# Shaping a minibinder for a SAM-dependent chlorinase/fluorinase

A tryptophan stands out on a strand near the start of the target, a SAM-dependent chlorinase/fluorinase from Actinomycetota. From there, the site runs across hydrophobic side chains to loops bearing charged residues.

Target sequence: MVPKKWITFTTDYGLENKFVGVCHGVMAKIAPESRVLDVTHLVPRGDIKHGAEIFRQAIPYLPDGVHVAVVDPGVGTARKPVVLVVGEQLFVGPDNGMLLRAADELGGVDAAYDISNPDYRLIDVSSTFHGRDIFAPAGAYLAAGVSPAEFGPPIPVDDLIRIPQPARSFDGAVFQGEVLIEDRFGNLQTSLDSEFLESNGARLGATLEVSTESNRYNIPYVETFGSVGEGELLAHVDSADRLALAVNLGSASRTLGLHEGGSFTLRVA

Starting binder, a helical design of 79 residues: SAQIEALKEFAEEDPKNAKKFIKFQLDQLTSALDTKEAYEALKELADFVKENLLNDDDIDDDDIDEIDDAREEFKEQYI

Predicted starting complex, target first:
Amino acid sequence: MVPKKWITFTTDYGLENKFVGVCHGVMAKIAPESRVLDVTHLVPRGDIKHGAEIFRQAIPYLPDGVHVAVVDPGVGTARKPVVLVVGEQLFVGPDNGMLLRAADELGGVDAAYDISNPDYRLIDVSSTFHGRDIFAPAGAYLAAGVSPAEFGPPIPVDDLIRIPQPARSFDGAVFQGEVLIEDRFGNLQTSLDSEFLESNGARLGATLEVSTESNRYNIPYVETFGSVGEGELLAHVDSADRLALAVNLGSASRTLGLHEGGSFTLRVA
Amino acid sequence: SAQIEALKEFAEEDPKNAKKFIKFQLDQLTSALDTKEAYEALKELADFVKENLLNDDDIDDDDIDEIDDAREEFKEQYI
């Protein structure tokens, strides 16, 4: 394979410990001519679905190269460590649903390989830190030009683990949506992008009837938080062109009883 | 830092995607601003943006003001 300049790195390790730095050191020893670009290390610990969504949202903007993405609560279990060929891109991570949303964003997986060849791991693989011992080394060897097939036996693409795509549909009257990301303030990014809404008649200035399992809310679709009073619900389009639900100086998550992965319906009132 | 050097190099190769990626990172750091390390990472990235990307279509003055406000609130409560 042709050497890759860029290695991108996405984890749930946080920034307050040495795990990220250790992985950087491993990659620098194996692929000294490559550059590591950290995407985020702030995925909530063990939250595969959040990690998959963040990685999917980031992937269109990342440089071509090797994308190492690790949220791995199943470390030391039967889940496989994998290399994925995705067009001109290479992915490394656990086969647990973390990788395939981003892969689908780029047109899907062309080939997959189990990382079982010990030549491309650290010598003493721990049962608890596969990022250092398996994933970072594999990413760096890929970037140095090692062919994906050298890492181990092929995995049929249909055997790869998927998490369901977020709900996103319109039946001519009612939108179905899902919360993608809840931030620390209780703001809720949804699966309903602005183009999908506008194409189907939901536009800025409307009042949106949002229904959860337990309640129904009339939420103004506005441009800015300042368009509503303190403590009031609003809907707006965020910087990623997705509808977000918020409360001016408050928590939409708490007010609506709606959290990441939660489903809702929406219609123009 | 090494991350800022990587971002500079990426921006030289692909200015449009690097700017969108930097906006993504600013948003992620701001939404997860709950440790000193996240605060310092956000400060470093915001300073880089102010010096290199101000008046960009993807990142405007309102985005920077919102980030500055979030950092000041965190600083007053935790630092």

All structures and binding outcomes here come from building and assessing computer models, and none is measured. Every change is in the binder, and each variant is compared with the reference, the best design so far.

## Helices 1 and 3 and their neighbours

Q: Assume T30N+E37D+A38E+A41L is introduced. Binder E37 rests on target L15 and E16. Binder T30 grazes target R184 and F185, while binder A38 and A41 graze target L15. Is binding predicted to drop?

A: Yes, it is predicted to drop. Binder N30 gains a backbone hydrogen bond to target R184, but the shorter D37 only brushes its old partners. Binder E38 sits against target L15 and L42, probably an unfavorable place for a charge.

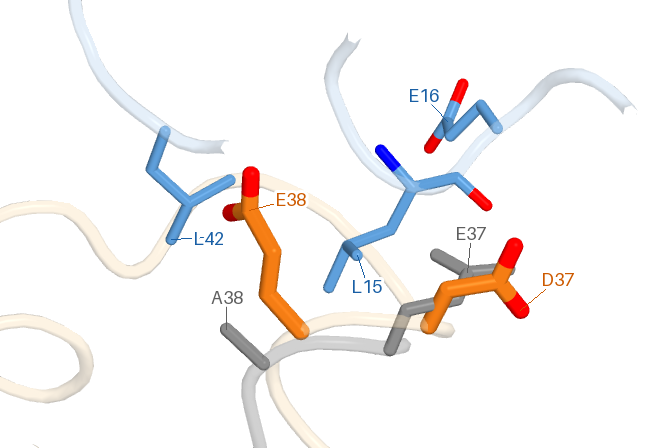
E37D+A38E near target L15, E16 and L42, with old side chains gray, new ones orange and target residues blue. Here and below, any dashes link polar atoms that lie close in one sampled model; a bond that most other predictions lack is treated as absent in the text.

Q: Binder E5 skims target R35, A6 rests on target W6 and R35, and A41 skims target L15. How would you describe the impact of E5Y+A6Y+A41M on binding?

A: Negligible, the prediction suggests, so the reference stays. Binder Y6 adds target L37, M41 settles on target L15, and Y5 finds no lasting partner. There seems to be room for extra bulk, with little reward.

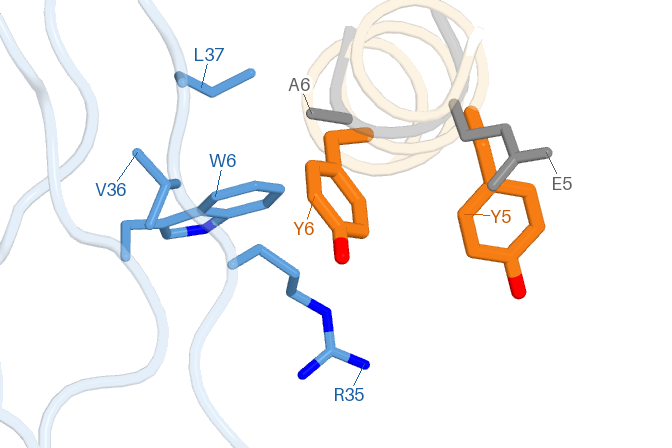
A6Y+E5Y near target W6, R35, V36 and L37.

Q: Binder F10 nestles among target W6, L37, L62 and P63. Binder Q25 hydrogen-bonds to the target backbone at D38 and V39, and Q28 grazes target I54. Is binding increased, decreased or unchanged by F10I+Q25L+Q28M?

A: Decreased, in the model. Binder I10 loses target L62, and the L25 side chain cannot form hydrogen bonds. These losses may outweigh the packing of M28 against target T40 and I54.

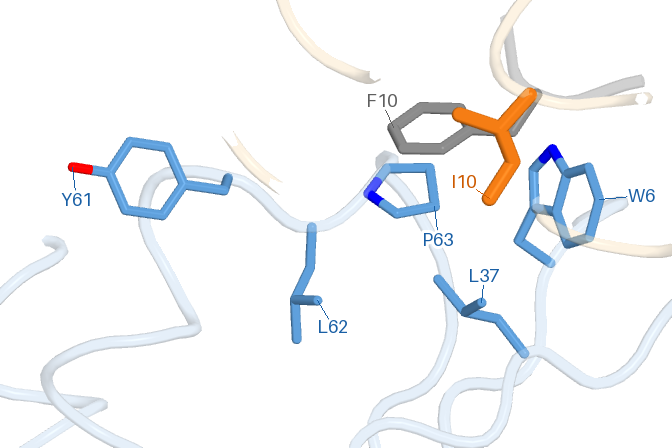
F10I among target W6, L37, Y61, L62 and P63.

## Along helix 2

Q: Binder E9 forms salt bridges with target K5 and R35, and N17 touches target Y61. Binder F24 covers target I54, Q57 and A58, with Q28 nearby. In the model, does E9Y+N17Q+F24Y+Q28R tighten or loosen the complex?

A: It loosens the modelled complex greatly. The binder cannot be placed reliably, so there are no contacts to show which change is responsible.

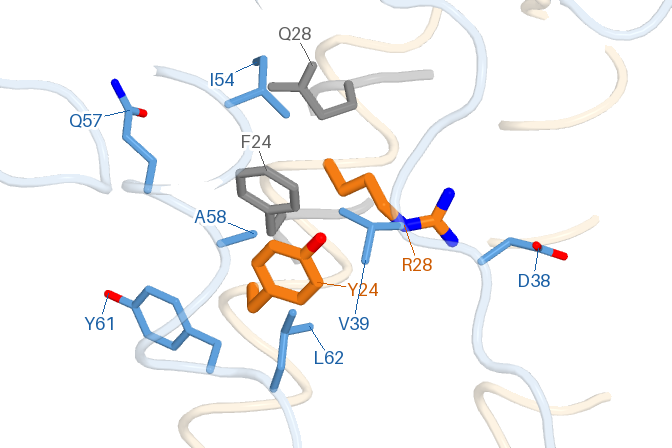
F24Y+Q28R with target V39, I54, Q57, A58 and Y61.

Q: Assume N17D+D27I+A38L is introduced. Binder N17 leans on target Y61, D27 hydrogen-bonds to target S239, and A38 brushes target L15 and L42. Is binding predicted to drop?

A: Yes, it is predicted to drop sharply. Binder D17 hardly reaches target Y61, I27 trades the hydrogen bond for packing against target S239 and A240, and L38 has no stable contact. Binder S31 also loses its backbone bond to target R184. Lost hydrogen bonds and the new charge at position 17 may both contribute.

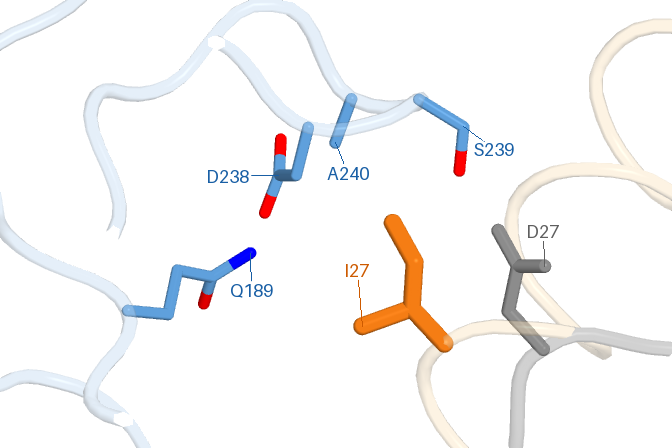
D27I near target Q189, D238, S239 and A240.

Q: Binder K23 skims target S239, F24 lies on target I54, Q57 and A58, and E37 meets target L15 and E16. How would you describe the impact of K23L+F24L+E37F?

A: Most likely negative, by prediction. Binder L23 and F37 keep the old partners, but L24 shifts to target Y61 and A240. Leaving the patch that phenylalanine covers is a plausible cause.

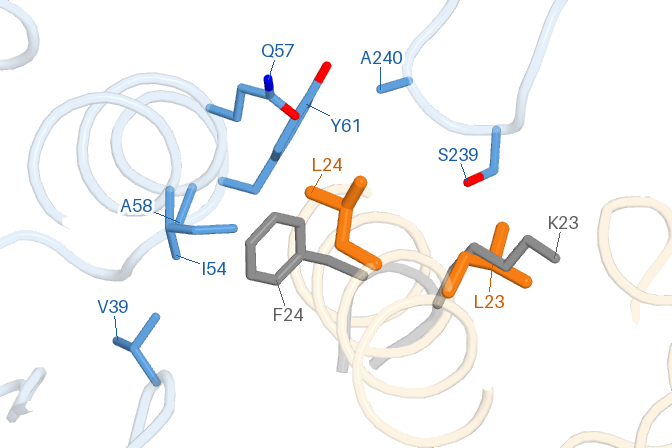
F24L+K23L near target I54, Q57, A58, Y61, S239 and A240.

Q: Binder S31 touches target D183, both S31 and L33 make backbone hydrogen bonds to target R184, and Q77 has no lasting contact. How would you classify S31G+L33P+Q77N: binding increased, decreased or unchanged?

A: Essentially unchanged in the prediction, and the variant is not kept. Binder G31 retains its bond, while P33, lacking a backbone NH, only grazes target R184. That arginine gains a backbone bond from binder T30 and a salt bridge with binder E73, which may compensate.

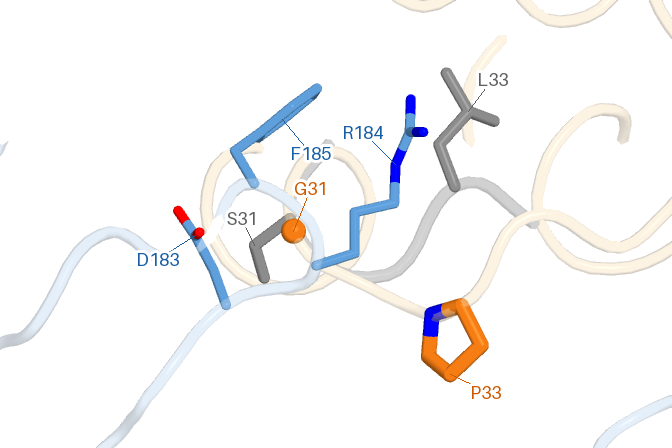
S31G+L33P beside target D183, R184 and F185.

## The face shared by helices 1 and 2

Q: Binder F10 and F21 both contact target L37 and L62, N17 touches target Y61, and Q25 bonds to the target backbone at D38 and V39. Does F10M+N17M+F21V+Q25R tighten or loosen the modelled complex?

A: It loosens the modelled complex. Binder M17 spreads over target Y61, L62 and P63, and R25 keeps the bond to target D38. However, neither M10 nor V21 reaches target L37 or L62, which probably leaves that hydrophobic patch poorly filled.

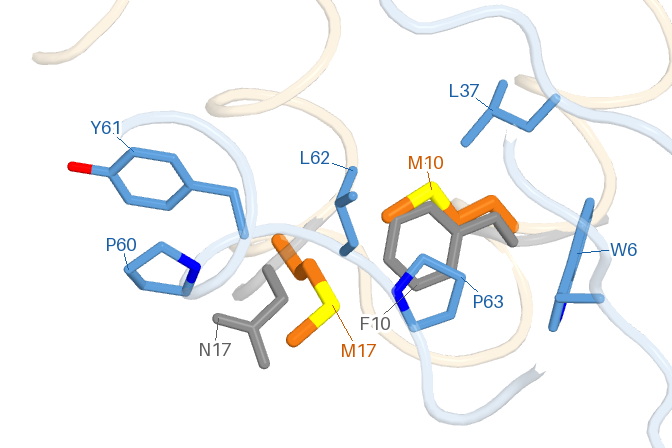
F10M+N17M near target W6, L37, Y61, L62 and P63.

Q: Assume E9T+K23L+Q25F is introduced. Binder E9 pairs with target K5 and R35, K23 brushes target S239, and Q25 bonds to the target backbone. Is binding predicted to drop?

A: Yes, a drop is predicted. Binder T9 touches target W6 and R35 without salt bridges, F25 rests on target V39 without hydrogen bonds, and L23 loses contact. Binder D27 and E37 also let go of their partners. Packing seems a poor substitute for the polar links.

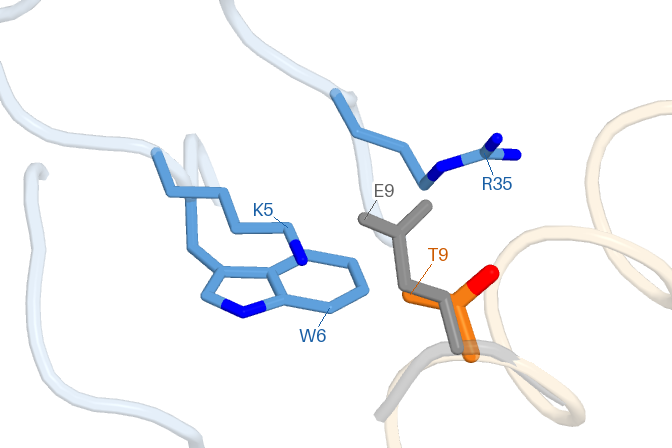
E9T beside target K5, W6 and R35.

Q: Binder A2 grazes target R35, and F21 covers target L37, V39 and L62. Binder F24 covers target I54, Q57 and A58, and E37 meets target L15 and E16. How would you describe the impact of A2V+F21L+F24M+E37A?

A: Probably negligible, as computed, so the starting design remains the reference. Binder V2 has no stable partner, L21 holds target L37 and L62, and M24 lies on target Q57, A58 and Y61. Binder A37 keeps its contacts and adds a backbone bond to target E16. Sizeable nonaromatic side chains may preserve enough of the packing.

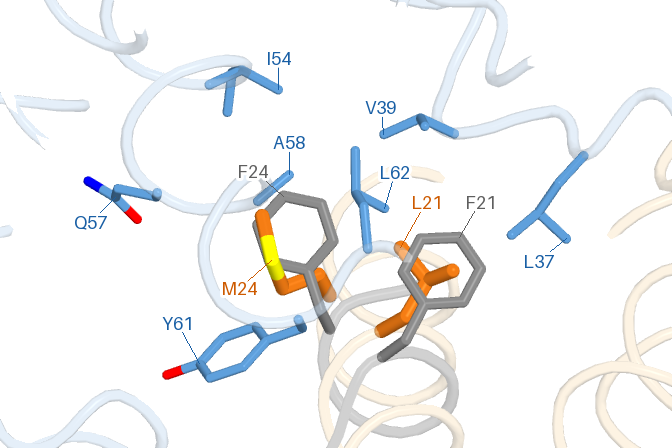
F21L+F24M among target L37, V39, I54, Q57, A58, Y61 and L62.

Q: Binder A6 touches target W6 and R35. Binder E13 has a salt bridge to target K5 and a hydrogen bond to target W6, and D27 bonds to target S239. Is binding increased, decreased or unchanged by A6I+E13A+D27Q?

A: About unchanged in the model, and the reference stands. Binder I6 contacts target W6, V36 and L37, Q27 keeps the bond to target S239, and A13 loses contact. Either E13 contributes little or gains elsewhere offset its loss.

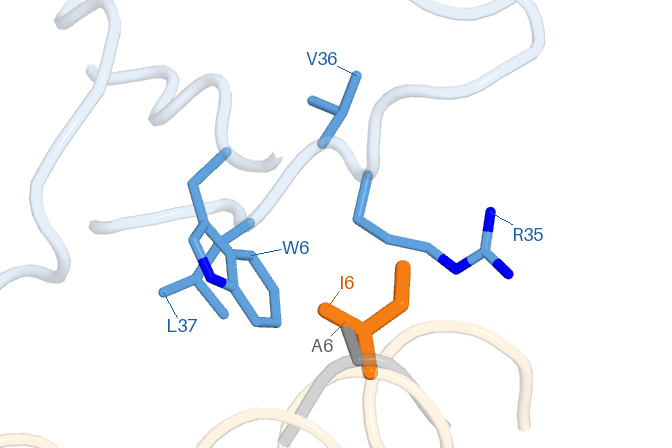
A6I near target W6, R35, V36 and L37.

## Helix 2 and the loop that follows

Q: Binder S31 touches target D183 and bonds backbone to backbone with target R184. Binder A38 skims target L15 and L42, while T35 and D68 have no lasting contacts. In the model, does S31G+T35S+A38S+D68E tighten or loosen the complex?

A: It tightens the modelled complex, and all four changes enter the reference. Binder G31 keeps the backbone bond, S35 and S38 only brush the target, and E68 stays clear. Target R184 loses its bond to binder L33 but gains a salt bridge with binder E73 and packing from binder F74. That rearrangement may help, although S31G also appears in an earlier neutral variant and cannot take the credit alone.

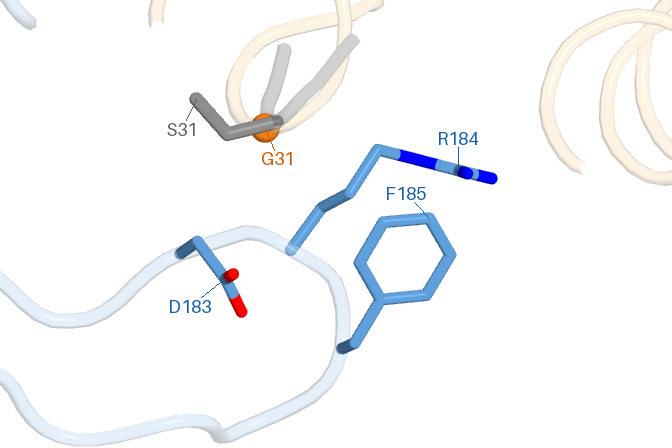
S31G beside target D183, R184 and F185.

Q: Assume E13V+F21N+F24L+S35D is introduced. Binder E13 engages target K5 and W6, F21 and F24 cover the target's hydrophobic patch, and S35 grazes target E16. Is binding predicted to drop?

A: Yes, it is predicted to drop steeply. Binder V13 loses contact, N21 only skims target Y61 and L62, and L24 moves to target Y61 and A240. Binder D35 brings negative charge close to target E16. Poorer hydrophobic packing and repulsion are both likely contributors.

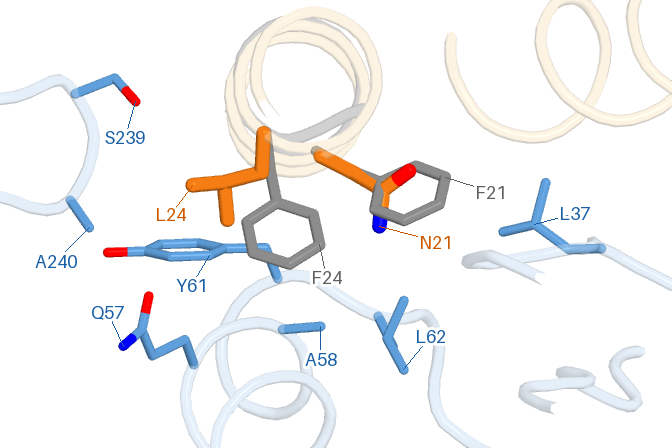
F24L+F21N near target L37, Q57, A58, Y61, L62 and A240.

Q: In the current reference, binder Q28 rests on target I54, A41 brushes target L15, and R71 has no stable contact. How would you describe the impact of Q28E+A41L+R71L?

A: Most likely positive, by prediction, and this variant becomes the reference. Binder E28 lies against target T40 and hydrogen-bonds to it, while binder T30 and L33 gain contact with target R184. Binder L41 still only brushes target L15, and L71 stays clear. The bond to target T40 is a plausible contributor, but no variant isolates it.

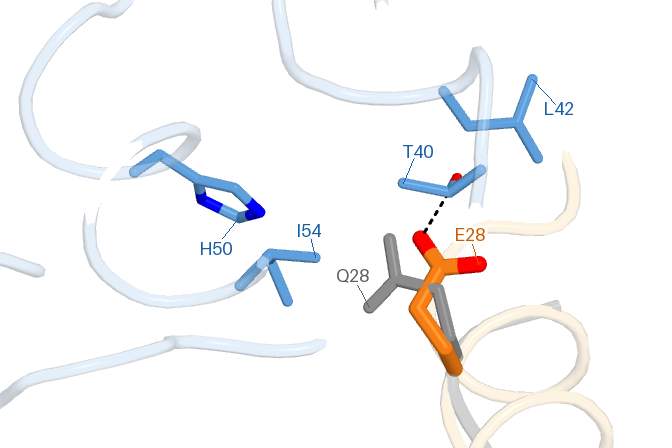
Q28E near target T40, L42, H50 and I54.

Q: Binder N17 meets target Y61, and F24 covers target I54, Q57 and A58. Binder G31 bonds to the backbone of target R184, and S35 now rests on target E16. Is binding increased, decreased or unchanged by N17A+F24L+G31Y+S35D?

A: Greatly decreased, in the model. Binder A17 keeps its partner, and L24 exchanges target I54 for Y61. Binder Y31 touches target D183 but loses the backbone bond, and D35 again approaches the like-charged target E16. Binder Q3, E28 and T30 lose hydrogen bonds too, suggesting that bulk and repulsion may disturb the wider fit.

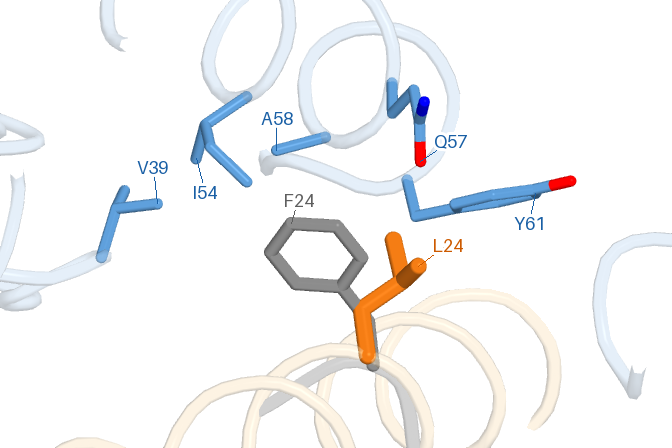
F24L among target V39, I54, Q57, A58 and Y61.

## The whole interface

The best design carries Q28E+S31G+T35S+A38S+A41L+D68E+R71L. It is predicted to bind better than the starting design, and its interface is modelled with confidence.

Final sequence: SAQIEALKEFAEEDPKNAKKFIKFQLDELTGALDSKESYELLKELADFVKENLLNDDDIDDDDIDEIEDALEEFKEQYI

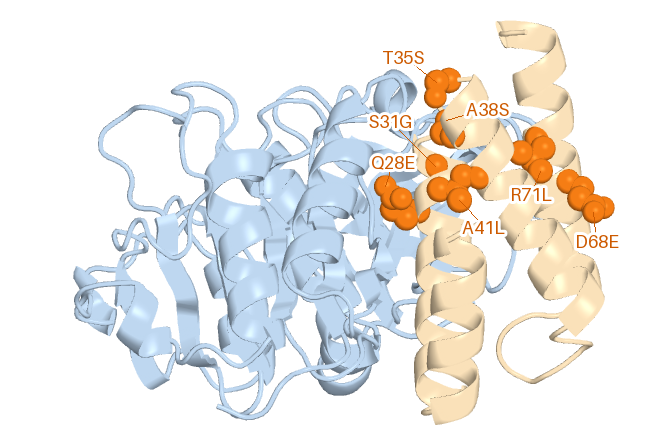
The final complex, with the target pale blue, the binder pale orange and side chains that differ from the start as orange spheres.

Because every variant combines changes, preferences at single positions are inferences. The predictions favor large hydrophobic side chains at binder positions 10, 21 and 24, covering target W6, L37, V39, I54, A58 and L62. Phenylalanine suits all three, and binder L21 with M24 is tolerated in one combination.

Around this core, they favor binder E9 pairing with target K5 and R35, Q25 bonding to the target backbone, and N17 beside target Y61. Hydrogen-bonding side chains suit positions 27 and 28, facing target S239 and T40. Glycine or serine at position 31 preserves the backbone bond to target R184, and small neutral residues suit positions 35 and 38.

The predictions disfavor variants with valine or asparagine at binder position 21, leucine at 24, a hydrophobic residue at 25 or 27, tyrosine at 31, or an acidic residue at 35 or 38.